The starting design was a 70-residue minibinder that laid two helices against a largely helical surface of its target, a bacterial macro domain-containing protein. All structures and binding effects described here were computed, not measured.

Target sequence: MEKSVLQKIEIRQGDITRLEVDAIVNAANSSLLGGGGVDGAIHRAAGPELLDECRTIGGCPTGEARITGGYRLPAAHVIHTVGPVYHRMNAARAENLLAQCYVNSLTLAAAHGVRSVAFPAISCGVYGYPIADACRVAIDSSCRFLKALPAIEKVVFILFSEGDRQVYERHLASLA

Starting binder sequence: MKKKKFSDKSEKYFRKLLYILVKIVRKARDDNHHHHGSPIGKIHFEFARKILKILAHFVFFFQDDDDDDD

Backbone model:
């Protein structure tokens, strides 16, 4: 993979709700009305106006993305995307839908003038996507996007645990 | 793999189209803000954004195999 593309990617361990980027991505459910995990944390940190805006959207299909304001977050925007429930479909379908989450989120970011985007590990919580497989989809889809559309200047993958960060870091290193 | 690979020449062409379309969508967004969110300006931005989504999906997920319509 080209060095100019790989230089745009950062792997971090931490709290996505505290990141100072143009947009953070929420691993949402299809209702867009909040949940547990990173979704709950984003809603709590953003404040109640985020849920009020999400109610006006009317949901989001799996693989698609929607954009809202960031409200009380340091990020200017939240991009809500709905990953596959891993065990509810065959692996090829789940892989395609997860790749769509990354491409659709980045496309929406580019359309709104966003230059920096942070992603959690989409579908890796209760949705059951194996972290190593999801990591490959996340990084490979994002690299392919960044090669095609240089308008996005930085993509941060921010993981809750150090173990997950190391999985992402190892895969990124393998592309060097 | 079964996915048809774009030639390097075709890939450069599609990347140029994506780049131009992103500029068009951003311009439509900026014009919508300038005209105080007029209904026509909002429609232009939403339409341009939908075209961008379709083109991006084509570039990143299209296979040139008719059997993949299954």
């Amino acid at each position: 993979m080209e060095k100019s593309v790989l230089q745009k990617i950062e792997i971090r361990q931490g709290d996505i709700t505290r990141l100072e980027v143009d947009a953070i991505v929420n691993a949402a459910n299809s209702s867009l009305l909040g949940g547990g995990g990173v979704d709950g944390a984003i809603h709590r940190a953003a404040g109640p106006e985020l849920l009020d805006e999400c109610r006006t959207i009317g949901g989001c299909p799996t693989g698609e993305a929607r954009i809202t304001g960031g409200y009380r977050l340091p990020a200017a925007h939240v991009i809500h995307t709905v990953g596959p429930v891993y065990h509810r479909m065959n692996a090829a379908r789940a892989e395609n839908l997860l790749a769509q989450c990354y491409v659709n989120s980045l496309t929406l970011a580019a359309a709104h003038g966003v230059r920096s985007v942070a992603f959690p590990a989409i579908s890796c919580g209760v949705y059951g996507y194996p972290i190593a497989d999801a990591c490959r989809v996340a990084i490979d889809s994002s690299c392919r996007f960044l090669k095609a559309l240089p308008a996005i200047e930085k993509v941060v993958f921010i993981l809750f645990s150090e173990g997950d960060r190391q999985v992402y870091e190892r895969h990124l290193a393998s592309l060097a | 793999m079964k996915k048809k690979k774009f030639s390097d020449k075709s890939e450069k062409y599609f990347r140029k189209l994506l780049y131009i379309l992103v500029k068009i969508v951003r311009k439509a967004r900026d014009d919508n803000h300038h005209h105080h969110g007029s209904p026509i300006g909002k429609i232009h931005f939403e339409f341009a954004r939908k075209i961008l989504k379709i083109l991006a999906h084509f570039v990143f997920f299209f296979q040139d195999d008719d059997d993949d319509d299954d």

The binder's first helix ran from target Lys147–Leu149 across to Ala110–His112. Its second followed the target helix from His112 back to Ala99, ending with binder Phe60 and Phe61 beside target Val103. Each variant was made from the best design at that point, termed the template, which was replaced only when a variant ranked higher. All substitutions refer to the binder.

## Variant 1

With E11D, R15K and R29I, predicted binding was weaker. In the template, Glu11 grazed target Lys147, binder Arg15 hydrogen-bonded to that residue's backbone, and binder Arg29 rested against target His112. The shorter replacements may have lacked the reach for these contacts, but the variant could not be placed reliably, and no single substitution could be blamed.

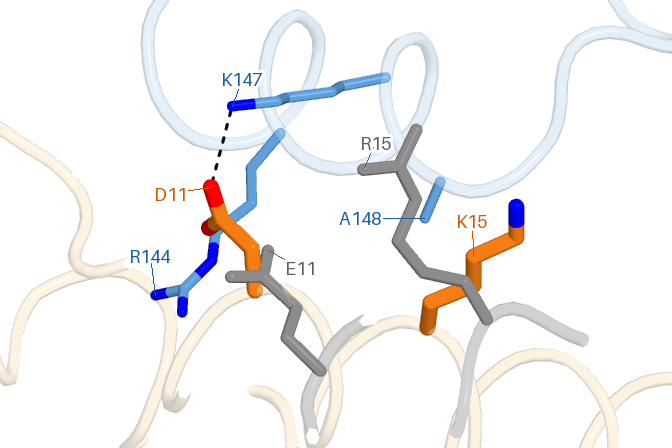
R15K and E11D near target Arg144, Lys147 and Ala148, with old side chains in gray, new ones in orange and target residues in blue. These views use one predicted model apiece and draw its polar contacts as dashes; the discussion ignores those that don't recur across predictions.

## Variant 2

R26Q left computed binding about the same and was not retained. Glutamine kept the arginine's hydrogen bond to the backbone of target Ala110, suggesting that this contact did not require a positive charge.

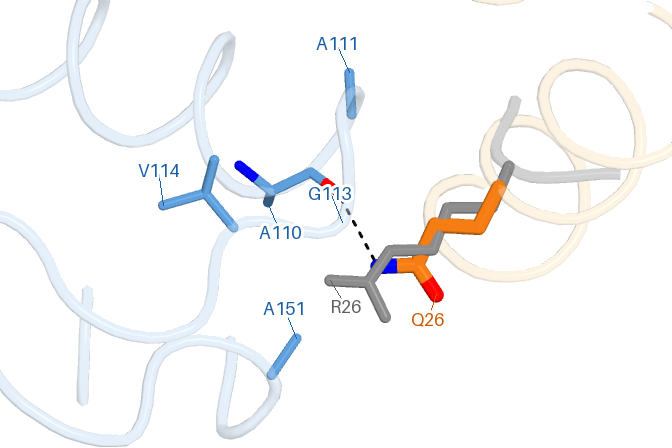
R26Q beside target Ala110, Ala111 and Gly113.

## Variant 3

K53I was computed to be unfavorable. Binder Lys53 had formed a salt bridge with target Glu64, although it also lay near the like-charged target Arg66. Isoleucine cannot form that bridge, which may have mattered in this template, but the variant's position was too uncertain to assign new contacts.

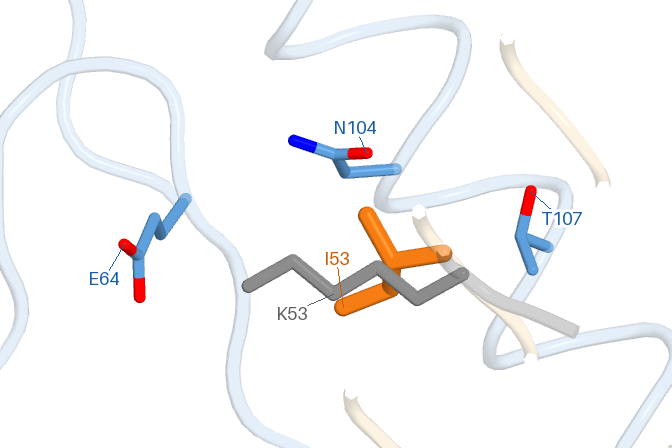
K53I with target Glu64, Asn104 and Thr107.

## Variant 4

Computed binding went down sharply with F61L. The phenylalanine had lain against target Ala99, Gln100 and Val103, whereas the variant yielded no dependable arrangement. Leucine is also hydrophobic, so the size and flat face of the ring were probably important for covering this patch.

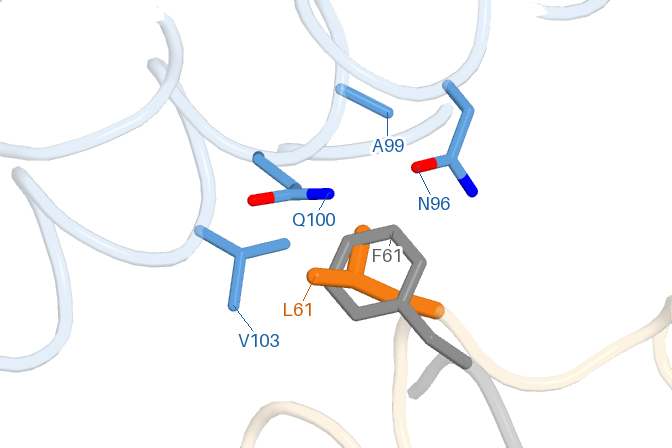
F61L among target Asn96, Ala99, Gln100 and Val103.

## Variant 5

The K3Q variant ranked about level with the template, which was kept. Binder Lys3, in a loop, had sat near the positive target Arg144, and glutamine only brushed that residue. Any repulsion relieved was apparently minor.

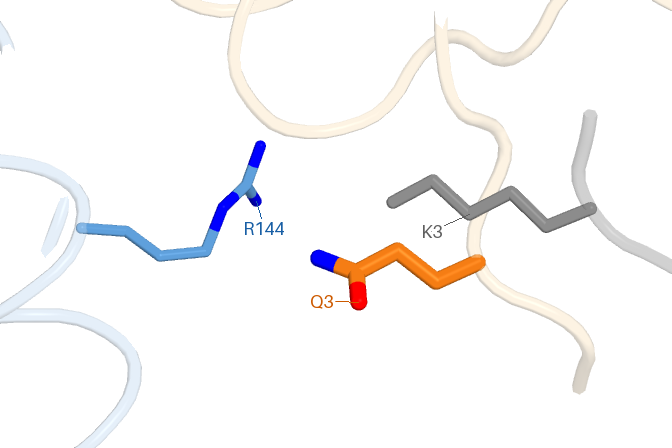
K3Q near target Arg144, with the old binder superimposed on the new pose.

## Variant 6

Together, E11D, L52V and F60Y made predicted binding much weaker. Binder Glu11 had been peripheral, but Leu52 had contacted target Thr107 and Ala111, and binder Phe60 had nestled among target Val103, Arg144, Phe145 and Ala148. Valine may have left a gap, and the tyrosine hydroxyl may have suited the largely nonpolar site poorly. Neither effect was isolated, and the modelled complex was unreliable.

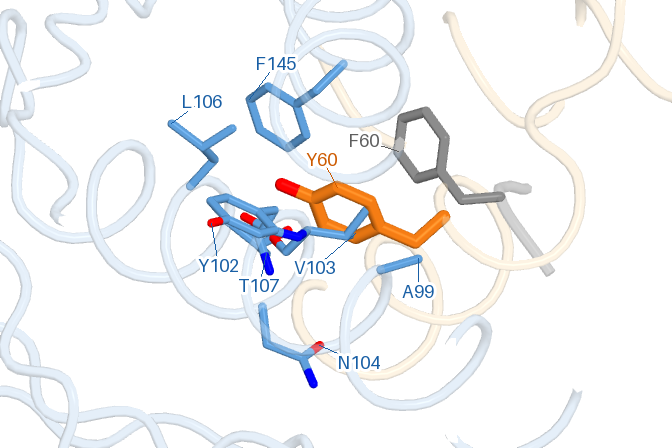
F60Y near target Val103, Thr107 and Phe145, with the variant superimposed on the earlier design's pose.

## Variant 7

With Y19Q, predicted binding was stronger, and this variant became the template. Tyrosine had only skimmed target Leu149, whereas glutamine hydrogen-bonded to the backbone of target Ala148 and fitted against Leu149 and Pro150. A flexible amide plausibly suited the end of this target helix, where backbone carbonyls tend to be exposed. Elsewhere, binder Ala56 gained contact with target Thr107, while binder Lys53 no longer formed its salt bridge.

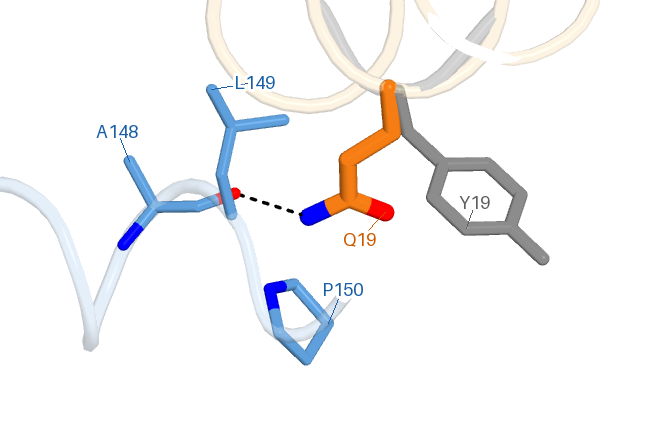
Y19Q beside target Ala148, Leu149 and Pro150.

## Variant 8

The combination of L18A, V22I and K53E ranked far lower than the new template. Binder Leu18 and Val22 had both leaned on target Leu149, while binder Lys53 only lightly touched target Glu64, Asn104 and Thr107. Alanine probably removed hydrophobic contact, and glutamate may have been repelled by Glu64. Without a trustworthy structure, these explanations remained tentative.

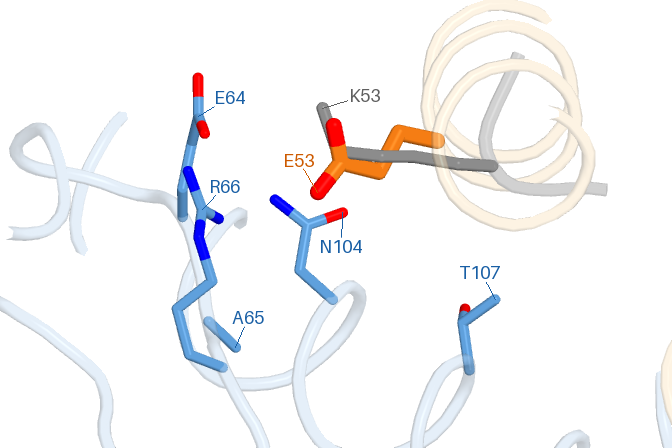
K53E near target Glu64, Arg66, Asn104 and Thr107.

## Variant 9

Q19N, F45Y and F61I were jointly computed to be highly unfavorable. Binder Asn19 kept the hydrogen bond to target Ala148 but lost packing against Leu149, and binder Tyr45 added a hydrogen bond to target His112. Binder Ile61 made a backbone hydrogen bond to target Arg144 but no longer covered Ala99, Gln100 and Val103.

The whole binder shifted: among other changes, its Leu18 and Val22 left target Leu149, and its Leu18 and Ala56 met target Phe145. Given the F61L result, loss of that ring was a likely contributor.

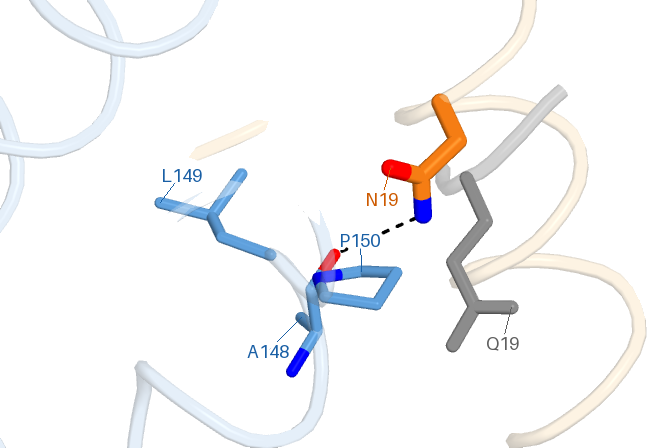
Q19N with target Ala148, Leu149 and Pro150.

## Variant 10

Predicted binding was far weaker after Q19N, R29K and K53Y. In the template, Gln19 and Arg29 hydrogen-bonded to the target backbone at Ala148 and His112, respectively, while binder Lys53 made only marginal contact. Shorter donors or the bulky tyrosine may have disturbed the fit, but no credible placement emerged to distinguish these possibilities.

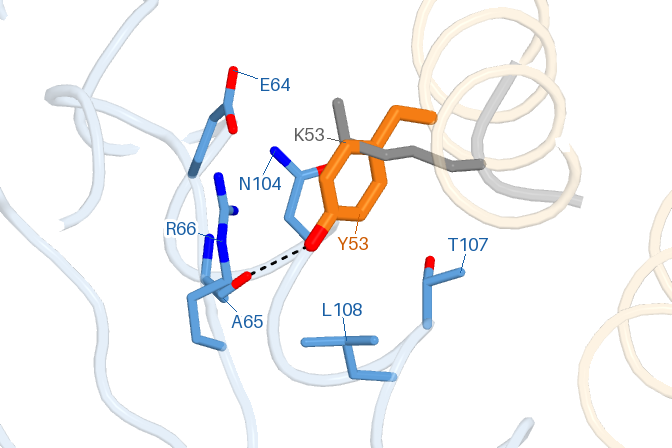
K53Y near target Glu64, Arg66, Thr107 and Leu108.

## Variant 11

Computed binding went up with K53I, H57N and D65P, and all three joined Y19Q in the template. Where lysine had made glancing contact, binder Ile53 packed against target Thr107 and Leu108. Binder Asn57 hydrogen-bonded to target Asn104, replacing a histidine that scarcely reached target Gln100. Binder Arg49 also gained a hydrogen bond to target His112, while loop position 65 had no persistent contact before or after.

K53I alone had ranked lower in variant 3. Here it had no salt bridge to displace and came with other substitutions, either of which might account for the difference. The gain could not be assigned to one substitution.

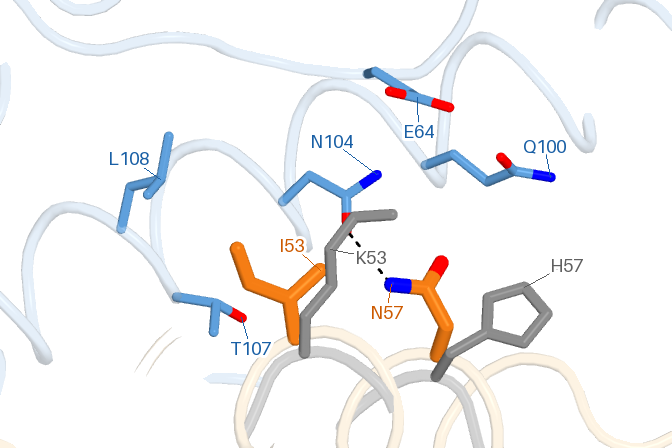
K53I and H57N with target Glu64, Gln100, Asn104, Thr107 and Leu108.

## Variant 12

K2A was computed to be roughly neutral and was not carried forward. Consistent with this, neither lysine nor alanine at this loop position engaged the target steadily.

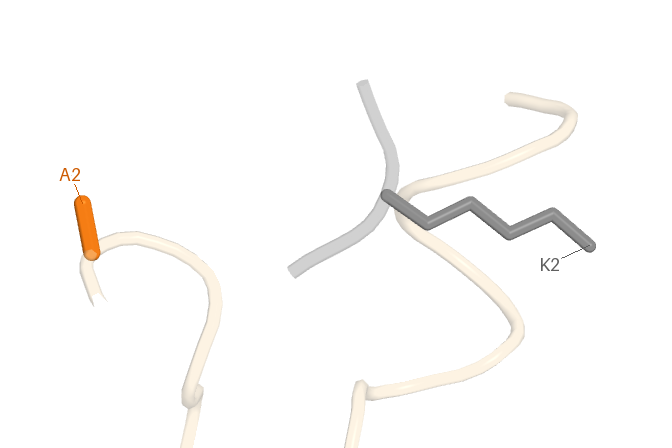
K2A, with the old binder superimposed on the new pose and no target residue close enough to draw.

## Variant 13

Combining R15K, R26Q and F45Y sent computed binding steeply down. Binder Lys15 still lay against target Ala148 but lost the arginine's packing with Lys147. Binder Gln26 kept the hydrogen bond to target Ala110 and added contact with Ala111. Binder Tyr45 and Arg29 gained hydrogen bonds to target His112, whereas binder Arg49 lost its own and approached the positive target Arg66. Binder Arg49 and Leu52 both lost packing against target Ala111.

Because R26Q alone had been neutral in an earlier template, R15K and F45Y were the likelier causes, though neither was tested alone.

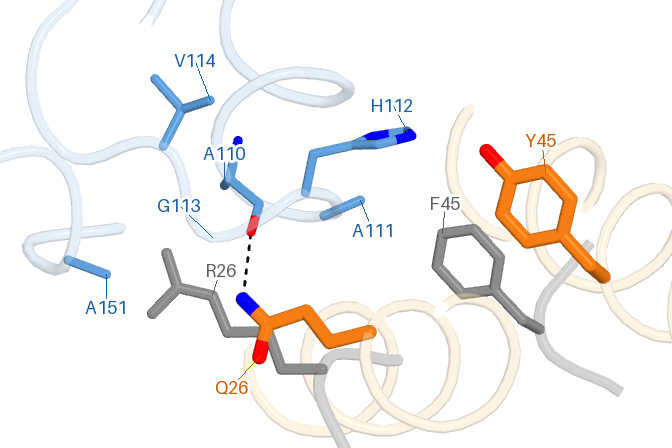
R26Q and F45Y around target Ala110, Ala111 and His112.

## Variant 14

Predicted binding was essentially unchanged by Y13A, so the template stood. Although in the first helix, this position made no lasting target contact with either side chain.

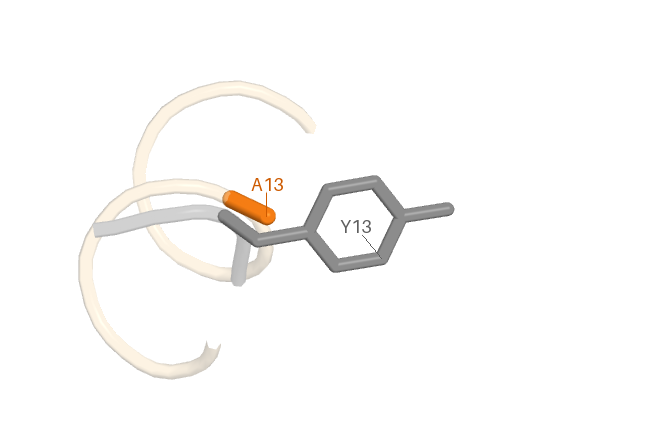
Y13A, with no target residue near enough to be shown.

## Variant 15

The R49M variant ranked lower than the template. Methionine preserved packing against target Leu108 and Ala111 and also touched His112, but lacked the arginine's hydrogen bond to that histidine. The position thus appeared to benefit from both a long aliphatic stem and a polar tip.

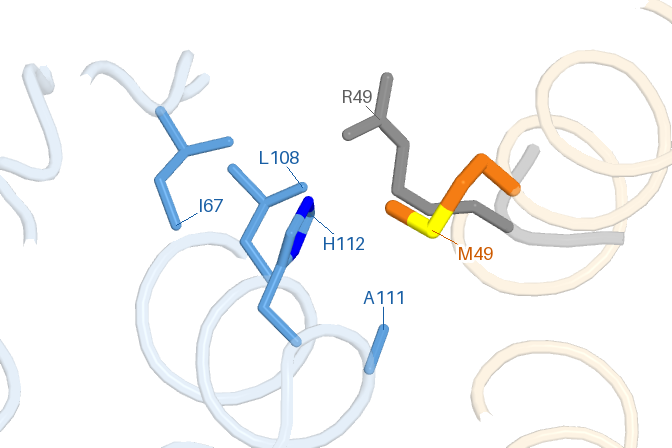
R49M among target Ile67, Leu108, Ala111 and His112.

## Final design and target preferences

The best design was variant 11, carrying Y19Q, K53I, H57N and D65P. It ranked far higher than the starting design, and its interface was predicted with confidence.

Final binder sequence: MKKKKFSDKSEKYFRKLLQILVKIVRKARDDNHHHHGSPIGKIHFEFARKILIILANFVFFFQDPDDDDD

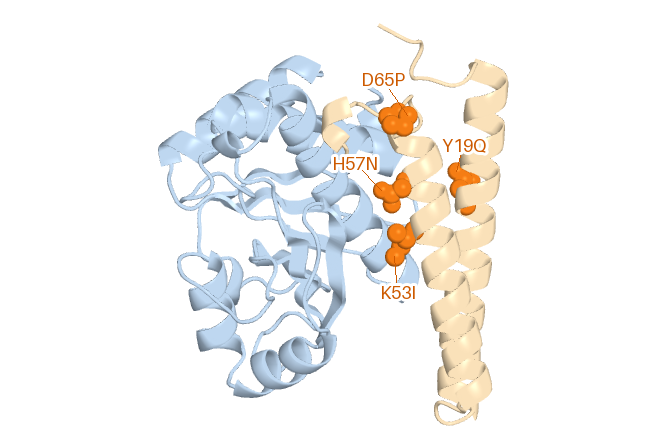
The final complex, with the target in pale blue, the binder in pale orange and side chains that differ from the start as orange spheres.

The predictions favored a hydrophobic contact surface edged with hydrogen bonds. Single substitutions gave the clearest support to three binder residues: an aromatic Phe61 over target Ala99, Gln100 and Val103; Gln19, with its amide reaching the backbone of target Ala148; and Arg49, combining packing with a hydrogen bond to target His112.

Evidence from combined substitutions was less direct. It favored keeping binder Phe60 between target Val103 and Phe145, binder Leu18 and Val22 on target Leu149, binder Leu52 on target Thr107 and Ala111, and binder Arg15, Arg29 and Phe45. A nonpolar Ile53 was favored only in the later template, alongside Pro65 and an Asn57 that bonded to target Asn104. Binder positions 2, 3, 13 and 26 tolerated the single substitutions tried.

The predictions argued against an aliphatic residue at position 61 or a purely nonpolar one at 49. They also disfavored the combinations that shortened well-packed side chains or added hydroxyls to interface phenylalanines, even when new hydrogen bonds formed.